Engineer: How does a nanobody grip a surface where acidic side chains, which favor water, lie among greasy ones, which favor burial? That is the problem at this mostly helical site on the regulatory protein MgsR.

The target is: MSYIFLQYPKCSTCKKAQNWLNWNKVSYESRHIVDETPSIDELTTWIEKSGLPVEKFFNSNGIVYKNMGLKDKLPEMSKEEKIDLLSTNGMLIKRPIFVSDNLVLIGFKEADWKKILEL

The starting nanobody is: QVQLQESGGGLVQAGGSLRLSCAASAAISSINAMGWYRQAPGKERAAAAAAVGGYSFPAADSVKGRFTISRDNAKNTVYLQMNSLKPEDTAVYYCAAGIRTGGGLAYWGQGTQVTVSS

Folding the sequences together gives this model.
């Protein structure tokens, strides 16, 4: 089982998640969400696996989100257009993301991560 | 399999304007996402503008209200209109495109230099 941890190094939530993963001795490969922004195909797959609405994958507190006016514009956009937009700028994507072939976790929630990772 | 070619770069005085063009070898109507990205000396490449569907977005706070991305499907061309240029806008500007079957922003132009003098 190989895990990928998508993170932004300056994000405090990402640091909390990384410390928690290391404390629990979970092995993973780190990926910079901006330098190696997820592709349209990756996002499509992860959103489907997550069972979450595409809106949960947006960093709604971020400055890029606000500057684009996405609070008002996302309701007008199709799911496919939202995925396409996420692929253009890693700063738009909610982080951290923890993924494997059989799971997708988005945003660090310790209780959820503990339950799903069986820790 | 999509080829992108930027043009329109050059030297411009601060406060001036430039329009960059990105000609595509495939119909841009089949492209899911387009963007303009820039890399200043000694810095990492950063998003400047994005276009998705009929929507155009600034991708950085520093260019909000000054840069506008647009498409002309008949000419297979994407544009970046840059107004009120500042010396800090000096960079190599890249056009990039993504299609669903090709993965992410898989197609990049070679870049065009923009230099803004004070």
């Amino acid at each position: 089982m190989s895990y990928i941890f998508l993170q932004y190094p300056k994000c405090s939530t990402c640091k909390k998640a990384q410390n928690w993963l290391n404390w629990n001795k979970v092995s993973y490969e780190s990926r910079h969400i901006v330098d190696e922004t997820p592709s349209i195909d990756e996002l499509t797959t992860w959103i489907e696996k997550s069972g979450l609405p595409v809106e949960k994958f947006f960093n709604s507190n971020g400055i890029v989100y606000k500057n684009m006016g996405l609070k008002d514009k996302l309701p007008e956009m199709s799911k496919e257009e939202k995925i396409d937009l996420l692929s253009t700028n890693g700063m738009l994507i909610k982080r951290p993301i923890f993924v494997s072939d059989n799971l997708v976790l988005i945003g660090f929630k310790e209780a959820d991560w503990k339950k799903i990772l069986e820790l | 399999q999509v080829q992108l070619q930027e043009s329109g770069g050059g030297l411009v005085q601060a406060g001036g304007s430039l329009r960059l063009s990105c000609a595509a070898s495939a119909a841009i109507s089949s492209i899911n996402a387009m963007g303009w990205y820039r890399q200043a000396p000694g810095k990492e490449r950063a998003a400047a503008a994005a276009a998705v569907g009929g929507y155009s977005f600034p991708a950085a706070d520093s260019v909000k209200g000054r840069f506008t991305i647009s498409r002309d499907n008949a000419k297979n061309t994407v544009y970046l209109q840059m107004n009120s240029l500042k010396p800090e806008d000096t960079a190599v500007y890249y056009c990039a495109a993504g299609i669903r079957t090709g993965g992410g922003l898989a197609y990049w132009g070679q870049g065009t230099q923009v230099t803004v003098s004070s």

Analyst: The structures are computational models, and the binding outcomes are predicted from them, not measured. Nanobody numbering runs sequentially along the chain. Every swap is in the nanobody, and each variant is compared with the parent, the best design so far.

Engineer: What does Y55→I do in CDR2?

Analyst: It ranks lower. Tyrosine lies against the target's E76, M77 and E81 and hydrogen-bonds to the E76 backbone. Isoleucine offers neither ring nor donor, which may be why its pose is uncertain.

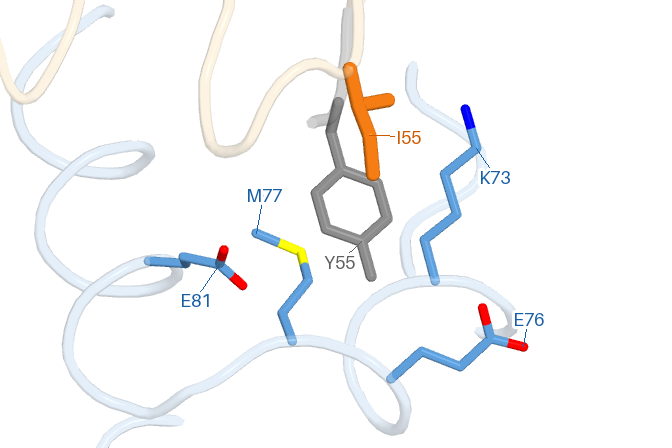
Y55→I near target K73, E76, M77 and E81, with the old side chain gray, the new one orange and target residues blue. Each close-up shows one of several predicted models, with close polar atoms joined by dashes; the text counts only contacts that most of the models share.

Engineer: And F57→Q, in the same loop?

Analyst: The modelled interaction gets much weaker. Phenylalanine nestles among the target's M68, L70, K73, M77 and L85. Polar glutamine probably suits this greasy patch poorly, and no reliable pose emerges.

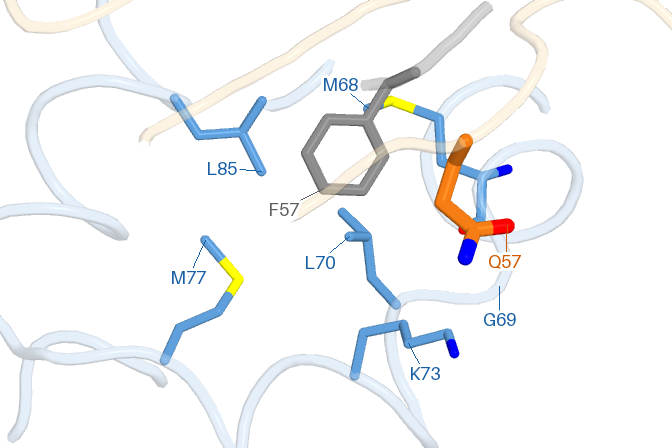
F57→Q near target M68, L70, K73, M77 and L85.

Engineer: What about A59→R, also in CDR2?

Analyst: That ranks far lower. Alanine just grazes the target's V64, M68 and N89, while the arginine variant cannot be placed with confidence. A long, charged side chain may not fit there.

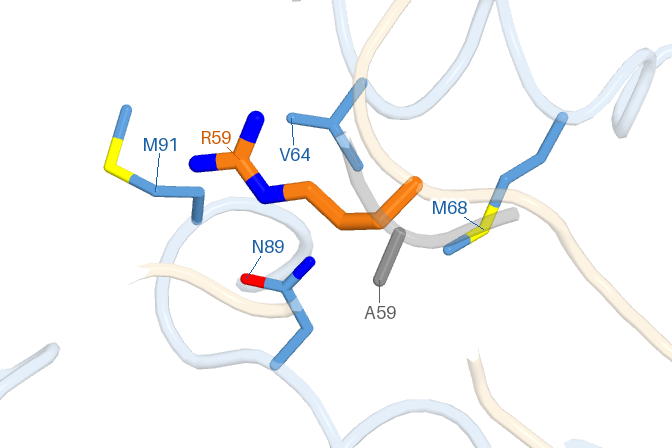
A59→R near target V64, M68, N89 and M91.

Engineer: How does Y55→G fare?

Analyst: The modelled interaction weakens. Glycine keeps no lasting hold on the target, giving up tyrosine's packing and its bond to target E76. The side chain itself seems to matter.

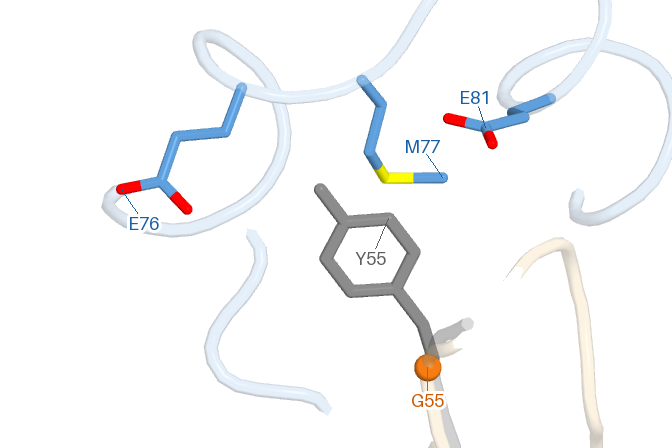
Y55→G near target E76, M77 and E81.

Engineer: Suppose we pair CDR1 and CDR2 swaps, N32→M + V52→N?

Analyst: The pair ranks far lower. In the parent, N32 meets the target's I40 and D84, and V52 meets its E81, D84 and L85. The variant has no dependable pose, and neither swap can be blamed alone.

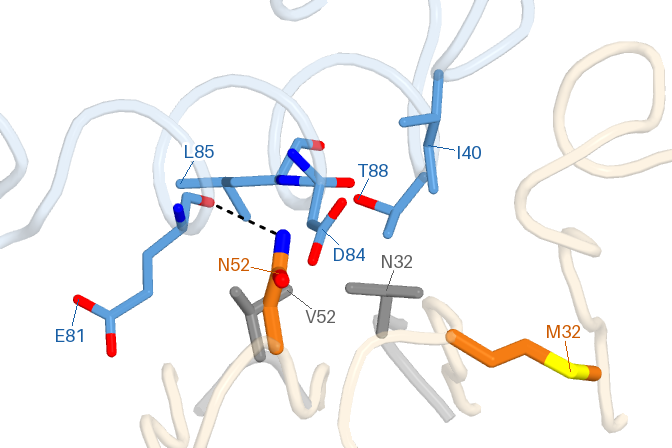
N32→M + V52→N near target I40, E81, D84, L85 and T88.

Engineer: What happens with N32→T?

Analyst: It ranks lower. Threonine only brushes the target's I40 and D84, and the neighboring nanobody A33 loses its contact with D84. The shorter, branched side chain probably fills the space less well.

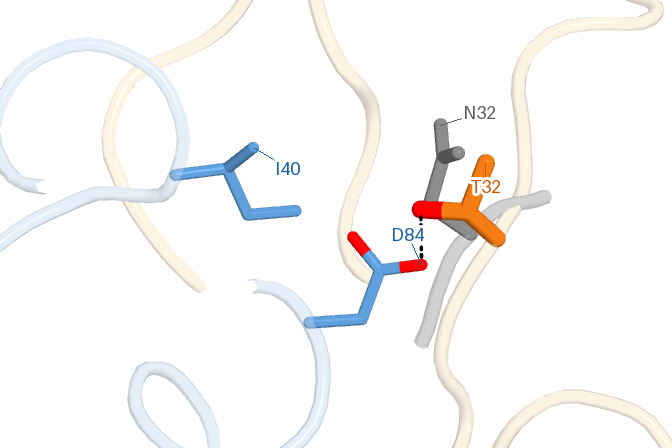
N32→T near target I40 and D84.

Engineer: And A33→H, next along CDR1?

Analyst: The modelled interaction becomes far weaker. Alanine's methyl group rests against target D84. Histidine leaves the pose in doubt, perhaps because its ring needs more room.

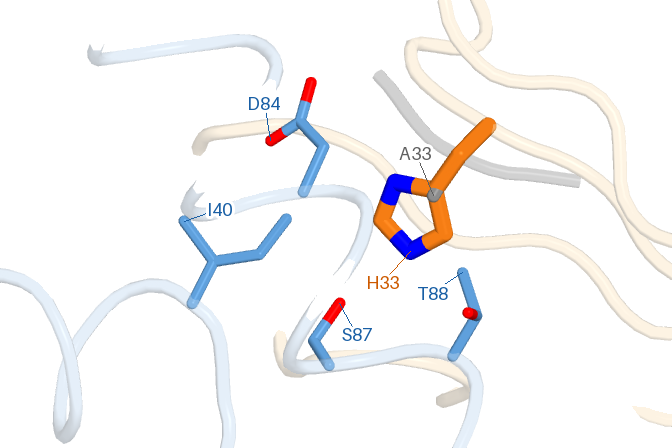
A33→H near target I40, D84, S87 and T88.

Engineer: Where does Y55→W land?

Analyst: It ranks higher and becomes the parent. Tryptophan keeps the packing with target E76, M77 and E81, reaches K73, and trades the E76 backbone bond for a hydrogen bond to E81. A broad ring carrying a donor seems to suit this partly greasy, partly acidic surface.

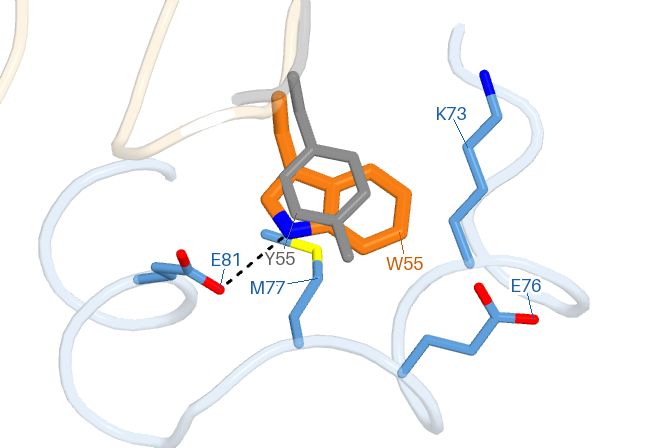
Y55→W near target K73, E76, M77 and E81.

Engineer: Turning to CDR3, what of A106→R?

Analyst: The modelled interaction gets stronger, so the swap is kept. Alanine has no persistent contact, whereas arginine hydrogen-bonds to the backbone of target S87 and lies against T88. The nanobody's G104 backbone also gains a bond to target D41. Arginine's reach may help seat the loop.

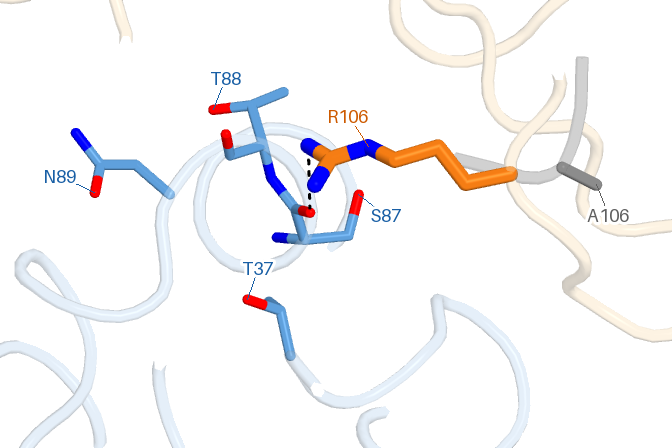
A106→R near target T37, S87, T88 and N89.

Engineer: What about T101→G + G103→R in that loop?

Analyst: Together they rank higher, and both carry forward. Where T101 makes no regular contact, G101 bonds through its backbone to target D41. R103, like the glycine it replaces, only skims D41. Elsewhere, nanobody A47 gains packing with target N89, and R106 loses it with T88. The new bond may help, but the pair shares the credit.

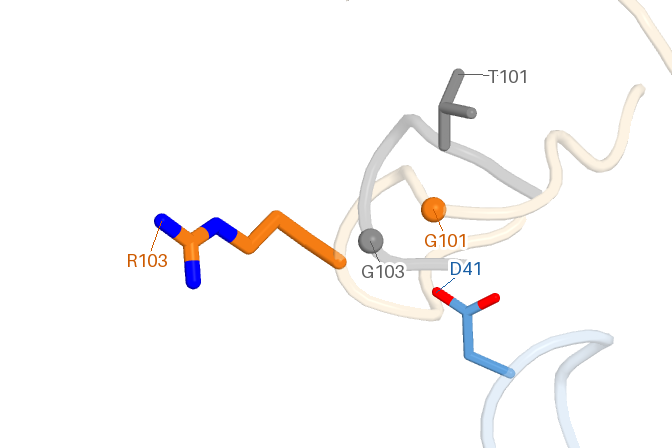
T101→G + G103→R near target D41.

Engineer: Does G101→Y change anything?

Analyst: The rank is about level, so the parent stays. Tyrosine makes the same backbone bond to target D41, suggesting that this contact does not require glycine.

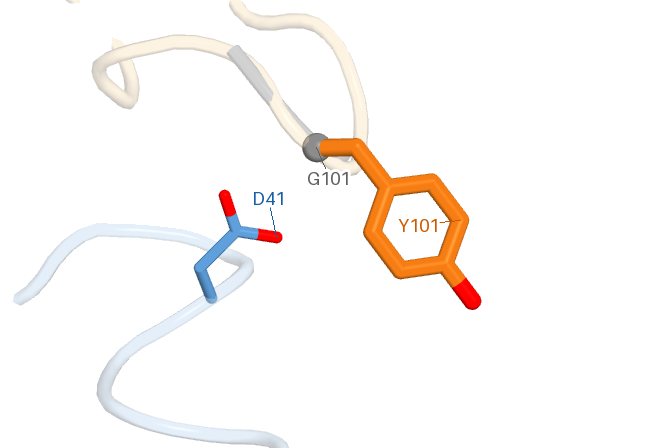
G101→Y near target D41.

Engineer: And G98→T, earlier in CDR3?

Analyst: It ranks far lower. Threonine presses against target I40, which glycine hardly reaches. Nanobody N32 gains packing and a hydrogen bond with target D84, and R100 bonds to target T44. These gains do not explain the drop, though the branched side chain might strain the loop.

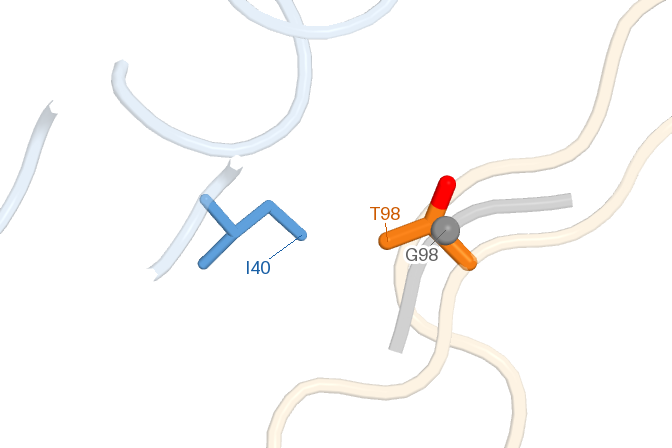
G98→T near target I40.

Engineer: How does R103→T compare?

Analyst: The modelled interaction is essentially unchanged, and the parent keeps arginine. Its faint contact with target D41 disappears with threonine, so the positive charge apparently adds little here.

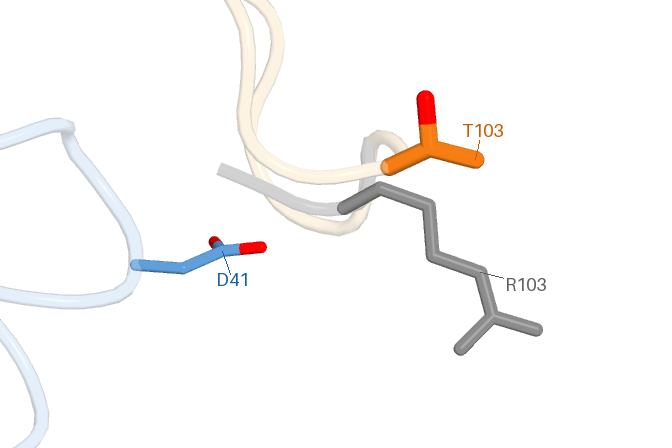
R103→T near target D41.

Engineer: What comes of G101→T + R106→A?

Analyst: A much weaker modelled interaction. Position 101 goes from a backbone bond with target D41 to a glancing touch, and position 106 loses its bond to the target's S87 backbone. Both losses could contribute.

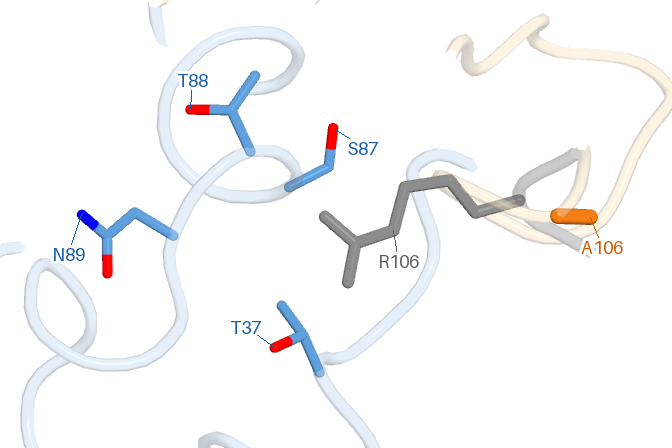
The R106→A swap near target T37, S87, T88 and N89.

Engineer: Back in CDR1, what does A33→L do?

Analyst: It ranks far lower, and alanine's fit against target D84 gives way to an unreliable pose. Since greasy leucine and polar histidine fare similarly, size is the likely obstacle.

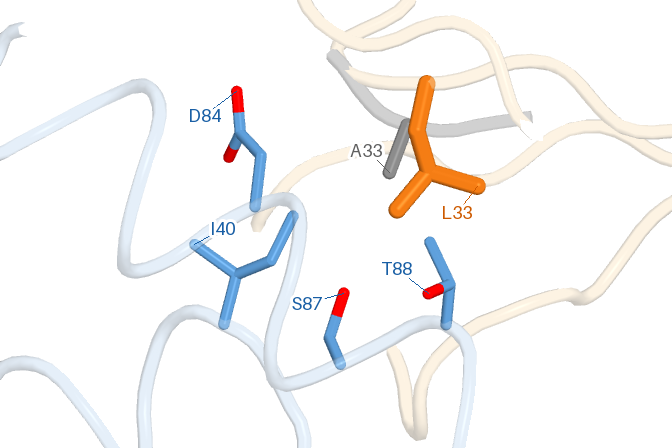
A33→L near target I40, D84, S87 and T88.

Engineer: And P58→I in CDR2?

Analyst: The modelled interaction strengthens, making this the new parent. Both side chains only graze the target's N67 and M68. However, nanobody A59 gains a backbone bond to N67, while D61 loses its contact with that residue. Removing proline's ring may let the backbone settle into a better position.

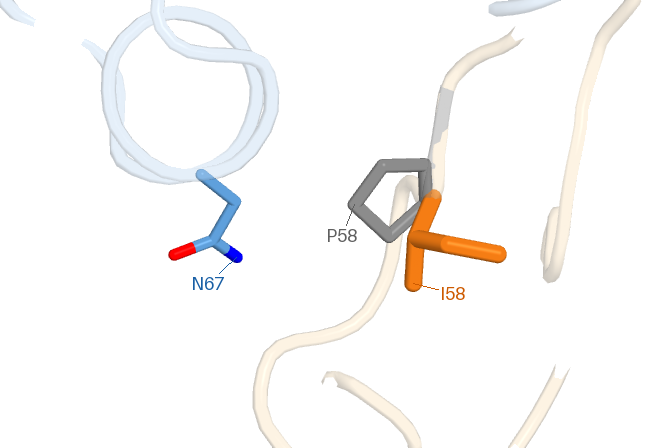
P58→I near target N67.

Engineer: What does R106→A do by itself?

Analyst: It ranks lower. In this parent, arginine lies against target T37 and bonds to the S87 backbone. Alanine does neither, and the nanobody's G102 also loses its backbone bond to target D41. This supports the idea that arginine steadies CDR3.

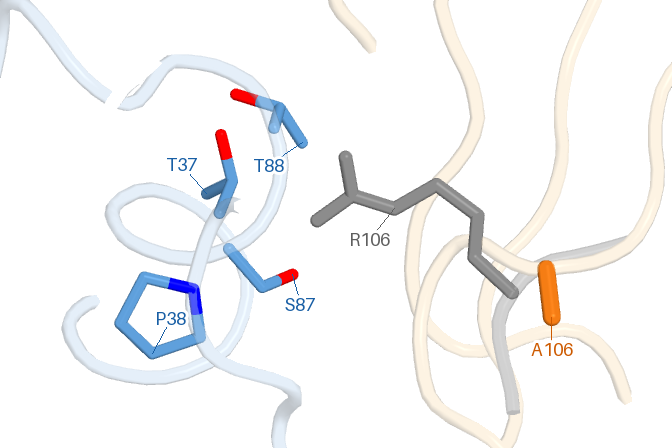
R106→A near target T37, P38, S87 and T88.

Engineer: How about I58→V?

Analyst: It ranks about the same, so isoleucine stays. Either residue makes only slight contact with target N67 and M68, which fits the idea that the earlier gain comes from replacing proline.

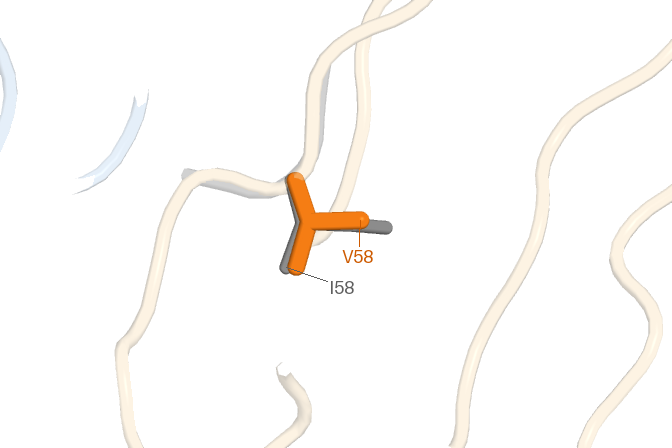
I58→V, with no target residue close enough to be drawn.

Engineer: And V52→D in CDR2?

Analyst: The modelled interaction is far weaker, with no trustworthy pose. Valine sits against the target's D84 and L85. Aspartate would put a negative charge beside both an acid and a greasy side chain, probably an unfavorable setting.

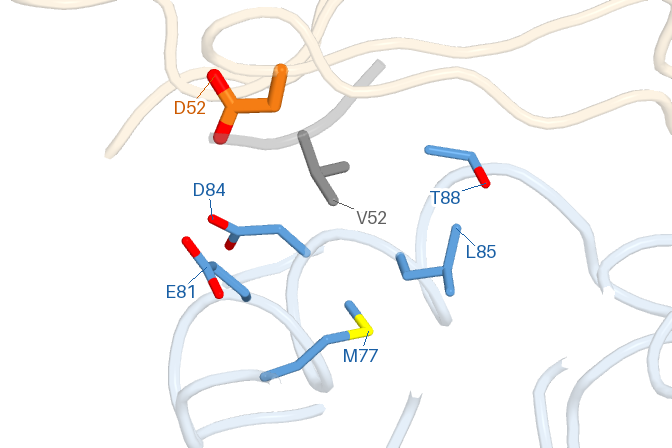
V52→D, laid onto the parent's pose, near target M77, E81, D84, L85 and T88.

Engineer: Which design comes out on top?

Analyst: The one carrying Y55→W + P58→I + T101→G + G103→R + A106→R. It ranks far higher than the start, and its predicted interface is confident.

Its sequence is: QVQLQESGGGLVQAGGSLRLSCAASAAISSINAMGWYRQAPGKERAAAAAAVGGWSFIAADSVKGRFTISRDNAKNTVYLQMNSLKPEDTAVYYCAAGIRGGRGLRYWGQGTQVTVSS

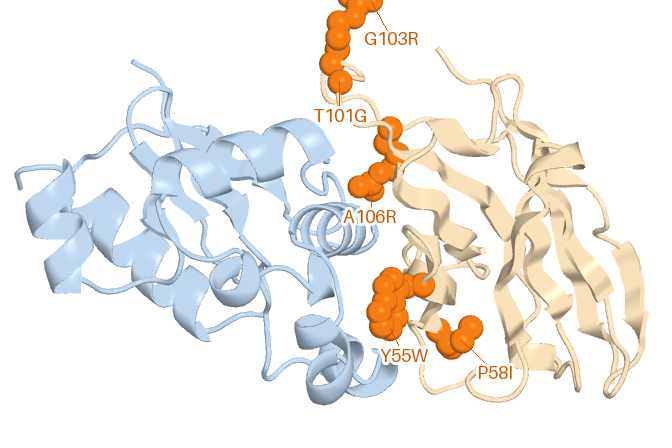
The whole final complex, with the target pale blue, the nanobody pale orange and the side chains that differ from the start as orange spheres.

Engineer: So what does this target want from a binder?

Analyst: In CDR2, the predictions favor phenylalanine at 57 for the target's greasy patch around M68, L70, M77 and L85, and tryptophan at 55 to cover M77 and bond to E81. They also favor nonpolar valine at 52, and isoleucine or valine over proline at 58.

In CDR3, they favor arginine at 106, reaching the target's S87 backbone, and a loop that offers backbone bonds to D41 from positions 101, 102 and 104. Position 101 accepts glycine or tyrosine, and 103 arginine or threonine. Nanobody R100 forms a salt bridge with target D84, and framework Y37 bonds to the T88 backbone, though no swap tests either.

Elsewhere, the predictions favor asparagine at 32 and small residues at 33, 59 and 98. They argue against added bulk at those small positions, an acid at 52, and losing the aromatic ring at 55 or 57.